Q: How does a small helical protein grip a site where exposed aromatic rings lie beside a cluster of positively charged arginines? The target is ribonuclease VapC from Gammaproteobacteria, and the binder has 77 residues.

Target sequence: MKARYMMDTDTCIYLKNRRPPAIAERFRSLQWGEVVMSVITFGELYNGAMKSQETTAALNNVNRLGERLPVQFLSVEVAKSYAIIRSSLEKKGAIIGGNDLWIAAHAMTLDLTVITNNTKEFNRVENLRIENWV

Starting binder: SKEEEKYIKEIAGKARKLIDILQNMEIGPESETILAEAAKVLKDLAELVEENPGDEEIKEIFKKLGKAFYDKADKLD

Predicted structure:
């Protein structure tokens, strides 16, 4: 099965919390493996869980989410894409958040559509396909 | 090849056992371990489905395990 979508960190949080329910409904309409997450997103989710009052339960939830959305590792090709996109954005004075840039580069390298509600920032990346499921 | 066919049968066998387990088990201490195993088998099946687009049996097993995984994971969460 070929992946189609890379879900960003905020949308993963919405999915995990099942709010709004439309995200979960659309996610369940797809087959396992069609929606993935970057290891960058996994790291952000894991960090958030480590700050939770219910740390053990929160970490377990992040691990289970990574089983639902297969975690994609970074490659050298992603790093090259990151550098190209970053250089282009710096020349334009349109730098985006550091982790969002890694997620964009990751999705570009894997030829995936980014699912995000932060369309303003991700739209600055040329040729990146974006959908908002919120 | 005979080696590829043996591998496909092995993964399909694991998947069928996991489908049965997931459909019949109650939530318990072993649930996280079984779901993690199912996710690993789903990864292998996803590759096999992509490599063998004419194998309708492996496609059906993949769909069934994916559904059983999601249904049980939803109850655990």

A: It has to cover nonpolar surface while leaving charged groups with partners or water. The starting binder uses helices 2 and 3 to meet target M1, F27 and W32, and its acidic residues pair with target R18, R28, R64 and R68. All structures and outcomes here are predictions, with no experiment behind them. Each variant is built on the best design so far, called the template.

Q: The first variant changes binder helix 3 with F69H, A73S and D74M. F69 lies against target W32, E67 and R68, the A73 backbone hydrogen-bonds to R68, and D74 forms salt bridges with R18, R28 and R68. What happens?

A: It is a better predicted binder and becomes the template. H69 hydrogen-bonds to target E67, S73 hydrogen-bonds to and rests against R68, and M74 trades the salt bridges for packing against R18 and R68 and a backbone hydrogen bond to R18. These contacts may outweigh the lost charge pairs, but no single change can take the credit.

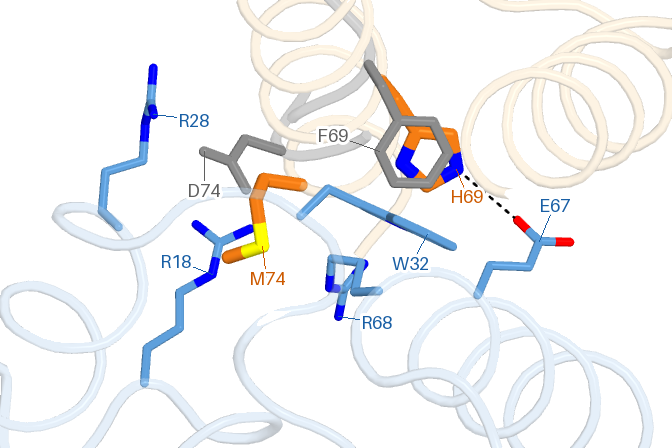
Binder changes D74M and F69H are shown with old side chains in gray, new ones in orange, and target R18, R28, W32, E67 and R68 in blue. Throughout, dashed lines are the polar contacts of just the one model drawn; the text counts only contacts that most of the models share.

Q: What about A36V, L42G, F62L and S73R? A36 grazes target E67, L42 covers W32, F62 meets M1, Q31 and W32, and S73 bonds to R68.

A: This variant is predicted to bind far worse, and no reliable complex emerges. Shrinking binder L42 and F62 plausibly uncovers target W32, while the new arginine would face a like charge.

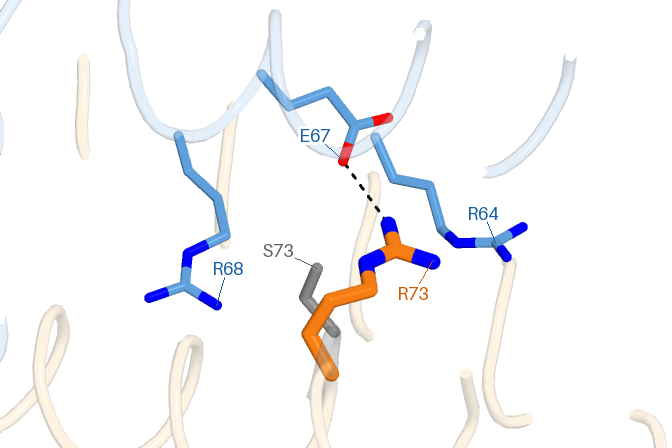
Binder change S73R is shown near target R64, E67 and R68.

Q: Next come E47A, E50L, Y70H and S73N. E47 brushes target M1, E50 brushes target M1 and K2, Y70 lies on F27, R28 and R68, and S73 bonds to R68.

A: Together they are expected to hurt. L50 packs against target M1 and K2, and N73 hydrogen-bonds to R64, but A47 has no lasting contact and H70 only skims R28. The bonds from binder E32 to target R64 and from binder H69 to target E67 also go. The smaller, more polar ring at 70 may cover its patch too poorly.

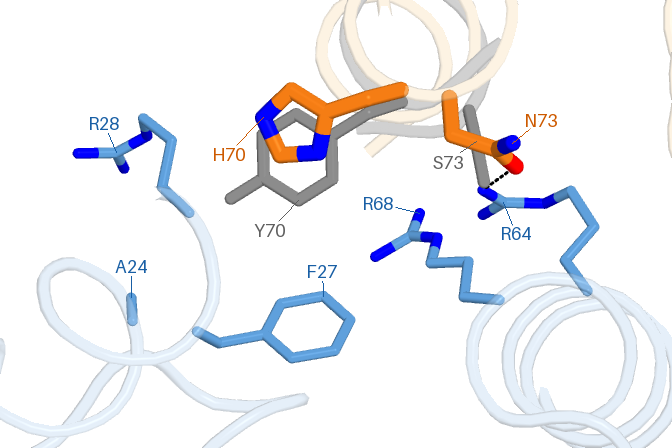
Binder changes S73N and Y70H appear with target F27, R28, R64 and R68.

Q: And A36Q, L42F, E50P and L76P? A36 and E50 make only glancing contacts, L42 sits on target W32, and L76 meets target R64 through packing and a backbone hydrogen bond.

A: The variant underperforms badly in silico, with no trustworthy placement. Both prolines fall within helices, where they remove a backbone hydrogen-bond donor, so a distorted binder is one likely cause.

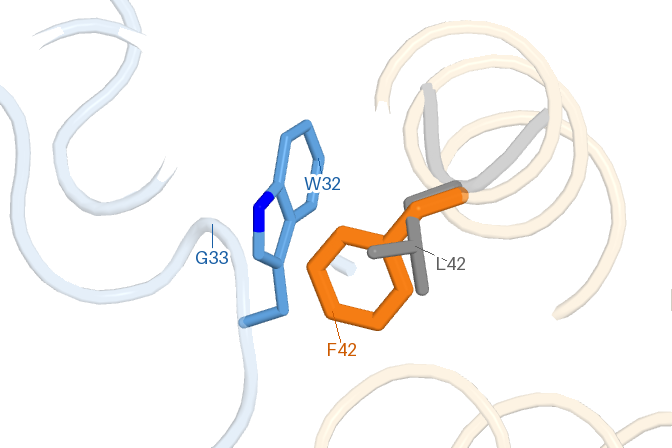
Binder change L42F is overlaid on the template's pose beside target W32 and G33.

Q: How do A36R, E50T, F62M and D77E fare? Besides the peripheral A36 and E50, they alter F62, on target M1, Q31 and W32, and D77, which pairs with target R64 and R68.

A: They are expected to reduce affinity sharply. The modelled complex is too uncertain for contacts to explain why, although losing the ring at 62 could loosen the packing around target W32.

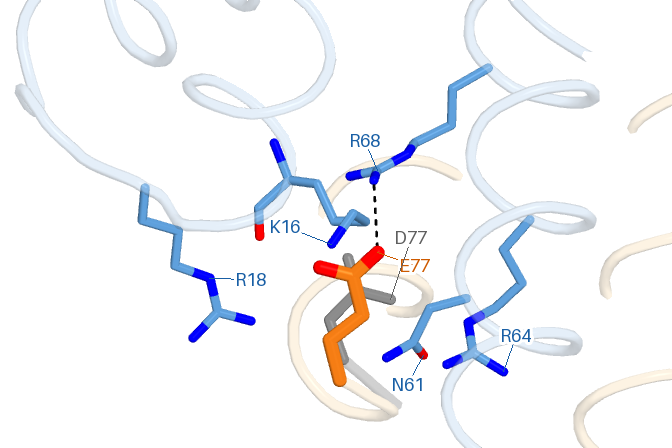
Binder change D77E is drawn with target R18, N61, R64 and R68.

Q: Consider E32Q, K63L and M74E. Binder E32 forms a salt bridge with target R64, K63 leans on Q31, and M74 lies against R18 and R68.

A: This is a much poorer predicted binder. Q32 shifts to target N60, L63 stays on Q31, and E74 keeps R18 but leaves R68 and forms no salt bridge. Binder H69 also loses its hydrogen bond to target E67. The combined losses probably matter, and an acid placed near arginines evidently need not pair with them.

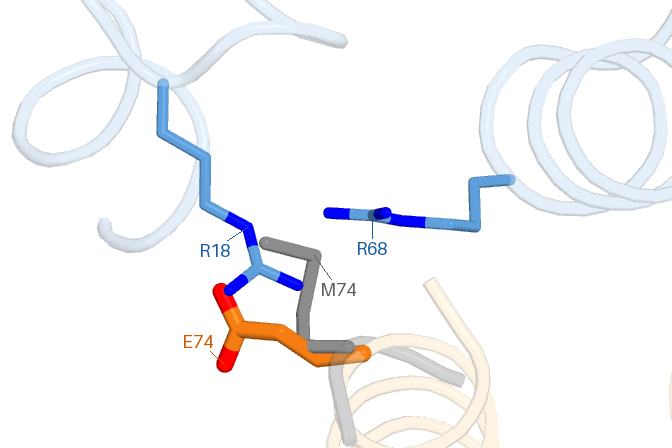
Binder change M74E is shown beside target R18 and R68.

Q: What of E32D, L42Y and D71E? Binder E32 pairs with target R64, L42 contacts target W32, and D71 has no stable partner.

A: Predicted binding is far worse, and the binder's position is unresolved. Tyrosine may fit poorly in leucine's space, and the shorter aspartate may not reach target R64.

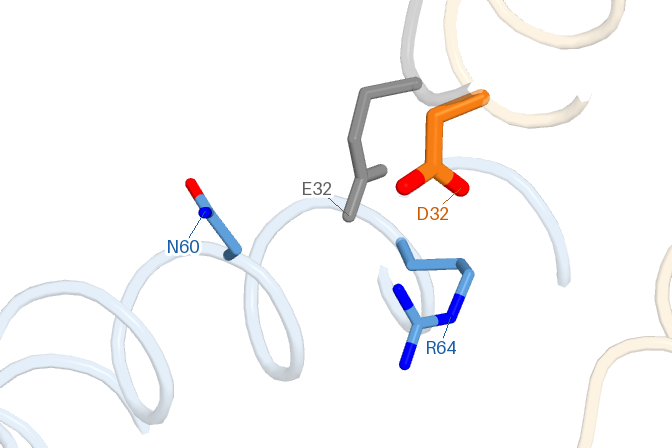
Binder change E32D appears near target N60 and R64.

Q: Another variant has A46P, E50K, S73R and L76Q. A46 shares a backbone hydrogen bond with target M1 and touches W32, E50 skims target M1 and K2, S73 holds R68, and L76 holds R64.

A: These changes are expected to hurt greatly, and they leave no dependable pose. Proline could disturb helix 2 and its backbone contact, while the added positive charge may repel the target's arginines.

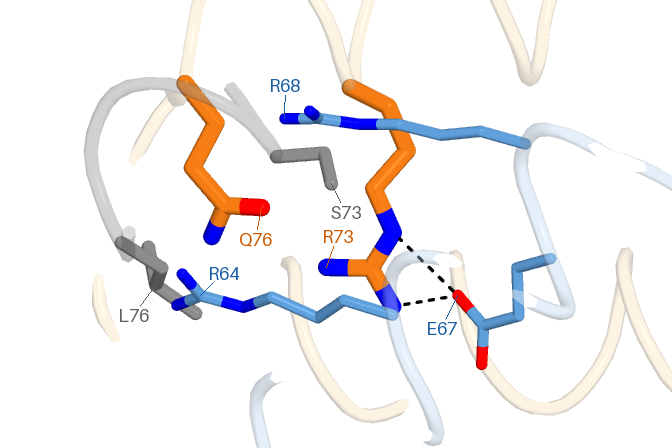
Binder changes S73R and L76Q are drawn with target R64, E67 and R68.

Q: What follows from L35D, A39Q, K63S and D77Q? L35 lightly touches target R64 and E67, A39 sits against E67, K63 meets Q31, and D77 pairs with R64 and R68.

A: The variant underperforms by a wide margin in silico, without a clear binding arrangement. Glutamine might crowd position 39, and a neutral residue at 77 cannot make salt bridges.

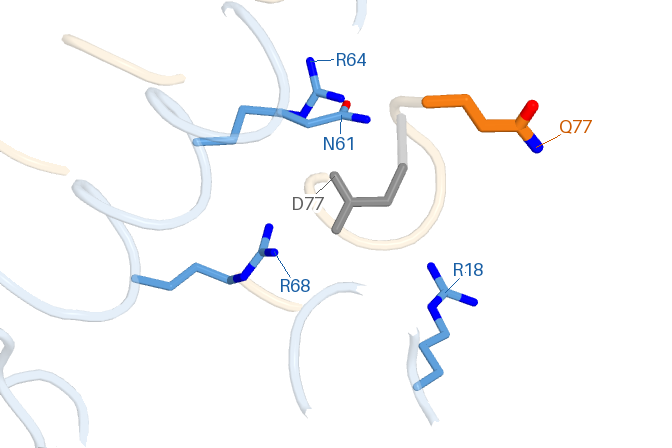
Binder change D77Q is laid onto the template's pose near target R18, N61, R64 and R68.

Q: And L35K, L42M, E47A and S73R? L35 and E47 scarcely reach the target, whereas L42 rests on target W32 and S73 bonds to target R68.

A: A large drop in affinity is expected. There are no reliable contacts to inspect, but all the charge changes make the binder more positive, which probably suits this site poorly.

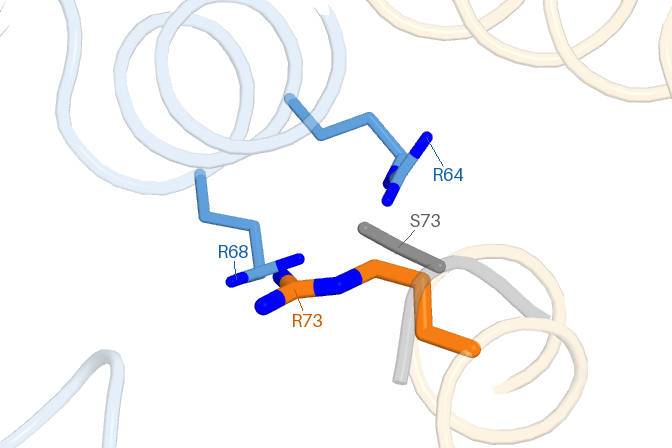
Binder change S73R is superimposed on the template's pose beside target R64 and R68.

Q: How about E32T, K43V and S73Y? The old residues contact target R64, W32 and R68, respectively.

A: The result is a far poorer predicted binder with no settled pose. Tyrosine keeps a hydroxyl at 73 but carries it on a large ring, which may not fit where serine does.

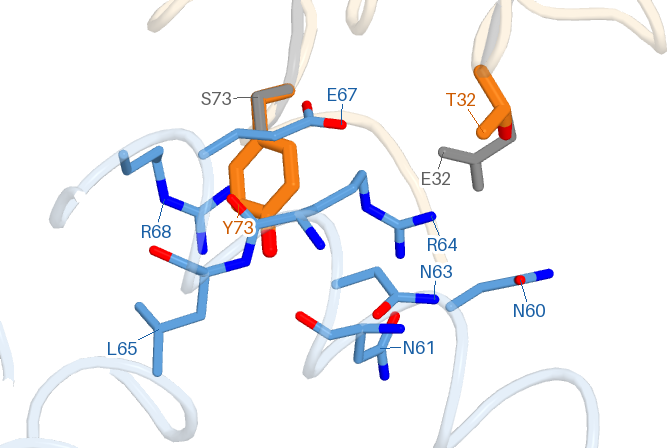
Binder changes S73Y and E32T are overlaid on the template's pose near target N60, R64, E67 and R68.

Q: Take E32R, A36V and K43A. Binder E32 pairs with target R64, A36 grazes E67, and K43 lies along target W32.

A: This set is predicted to bind much worse, and its placement is uncertain. Reversing the charge opposite target R64 could cause repulsion, and alanine offers W32 less surface than lysine does.

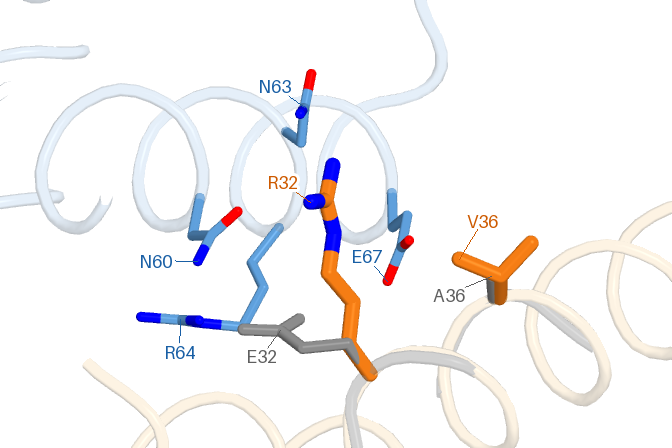
Binder changes E32R and A36V are placed on the template's pose with target N60, N63, R64 and E67.

Q: What about K43Q, H69F, Y70F and M74D? K43 touches target W32, H69 bonds to E67, Y70 covers F27, R28 and R68, and M74 meets R18 and R68.

A: This variant outperforms the template in silico and replaces it. Q43 stays on target W32, which F69 and F70 now both reach while also packing against R68. D74 regains salt bridges to target R28 and R68, and binder D71 pairs with R28, although binder E32 loses its bridge to R64. Positions 69 and 74 have thus returned to their starting residues, with S73 retained. Fuller aromatic packing and restored charge pairs probably share the benefit.

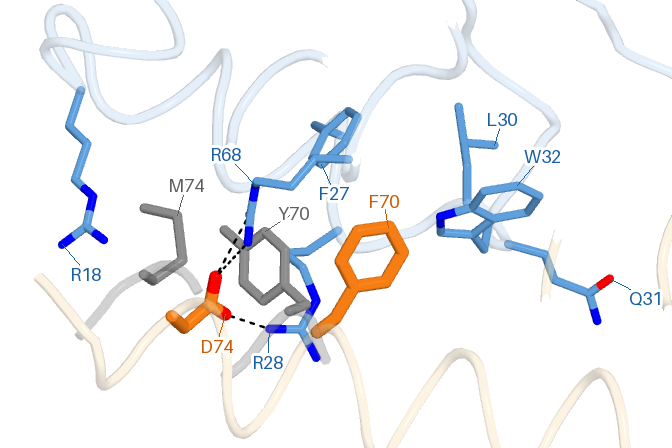
Binder changes Y70F and M74D are shown among target R18, F27, R28, W32 and R68.

Q: On that template, what do Q43E, F62L, S73K and D77I do? Q43 contacts target W32, F62 contacts M1 and W32, S73 bonds to R68, and D77 pairs with R64.

A: They are expected to reduce affinity greatly, and no credible complex is modelled. Adding lysine and removing an acid beside the target's arginines may spoil the charge match, while leucine at 62 could thin the packing.

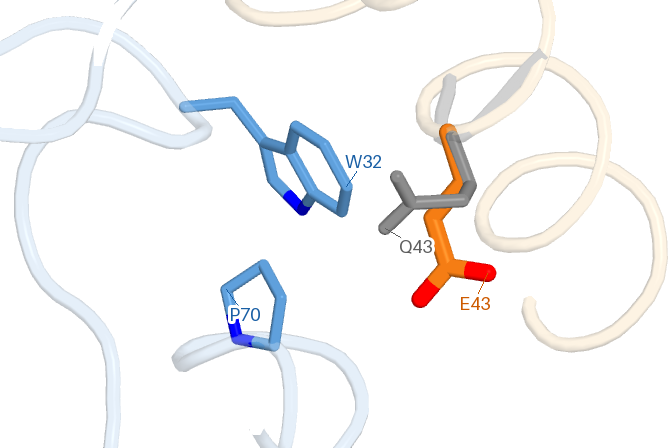
Binder change Q43E is laid onto the template's pose near target W32 and P70.

Q: And binder changes K2S, E37K and A46M? Of the old residues, only A46 has a steady contact, its backbone hydrogen bond with target M1.

A: The variant is a poorer predicted binder. M46 packs against target W32 and G33, but the backbone bond is gone, and S2 and K37 have no lasting target contact. The larger side chain may push the backbones apart.

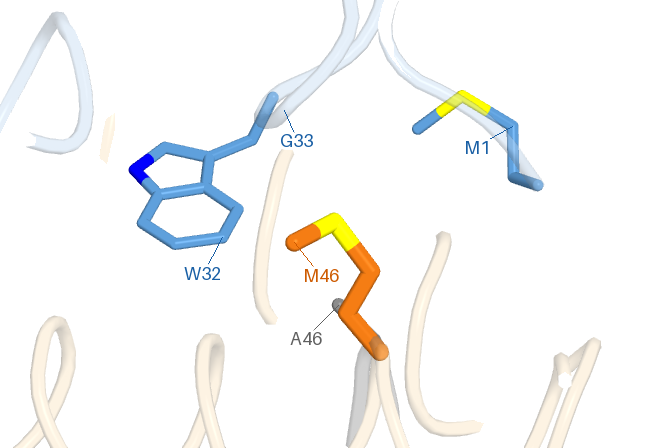
Binder change A46M appears with target M1, W32 and G33.

Q: Suppose A46M comes with E26K and E60K instead. A46 again starts bonded to target M1, and neither binder glutamate has a steady target contact.

A: That combination also underperforms in silico. The lysines find no stable partner, and M46 again exchanges target M1 for W32 and G33. The repetition points toward A46M, though both variants also alter charges elsewhere.

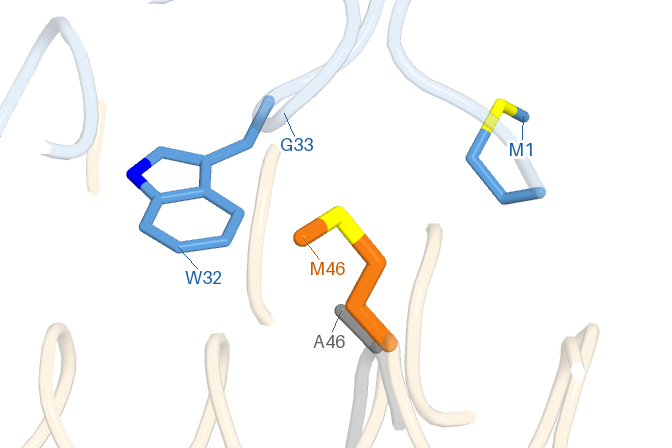
Binder change A46M is shown in this variant beside target M1, W32 and G33.

Q: What happens with E32D, L35R, L42N and K63R? Binder E32 now only brushes target N60 and R64, L35 skims E67, L42 covers target W32, and K63 meets Q31.

A: Binding is predicted to be far worse, with no well-defined pose. Polar asparagine is probably a poor substitute for leucine against tryptophan, but its effect cannot be separated from the others.

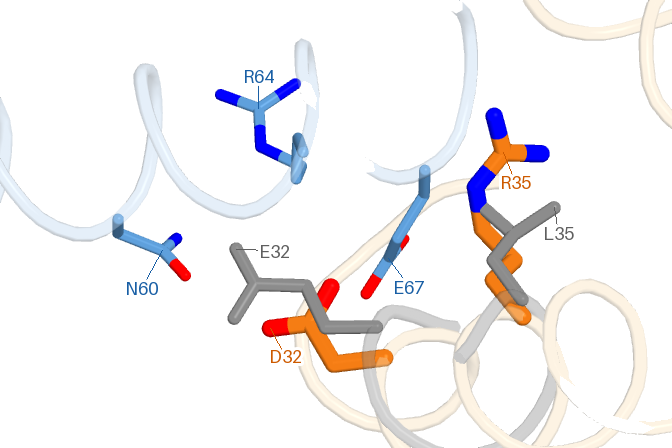
Binder changes L35R and E32D are overlaid on the template's pose near target N60, R64 and E67.

Q: Which design comes out best overall?

A: It is the template formed by K43Q, H69F, Y70F and M74D. Its net differences from the start are K43Q, Y70F and A73S, and it is a far better predicted binder, with a confidently modelled interface.

Final binder: SKEEEKYIKEIAGKARKLIDILQNMEIGPESETILAEAAKVLQDLAELVEENPGDEEIKEIFKKLGKAFFDKSDKLD

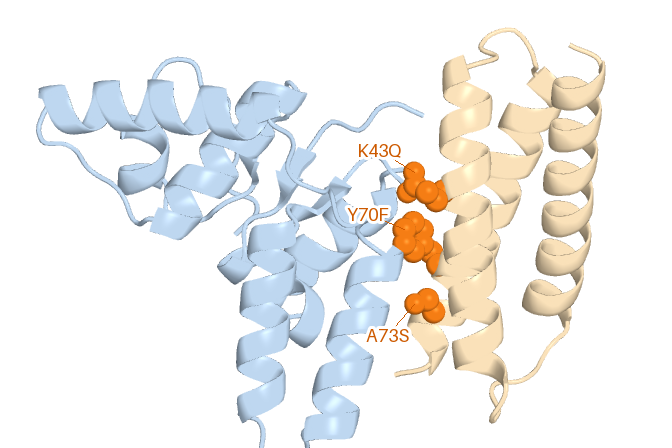
The whole final complex shows the target in pale blue and the binder in pale orange, with side chains that differ from the start as orange spheres.

Q: So what does this target want from a binder?

A: The predictions favor a largely nonpolar cover for target W32, made from binder L42, F62, F69 and F70, with Q43 alongside. F70 also reaches target F27, R28 and R68. Beside that patch they favor acids, with binder D71 facing target R28, D74 facing R28 and R68, and D77 facing R64. Small residues appear to suit the close approaches: A39 against target E67, A46 at the backbone of M1, and S73 hydrogen-bonded to R68. Binder K63 and L76 add packing on target Q31 and R64.

The predictions disfavor variants that replace L42 or F62, enlarge position 46 or 73, put proline in the contact helices, or bring positive charge toward the target's arginines. Because the changes always come in groups, each of these preferences remains an inference.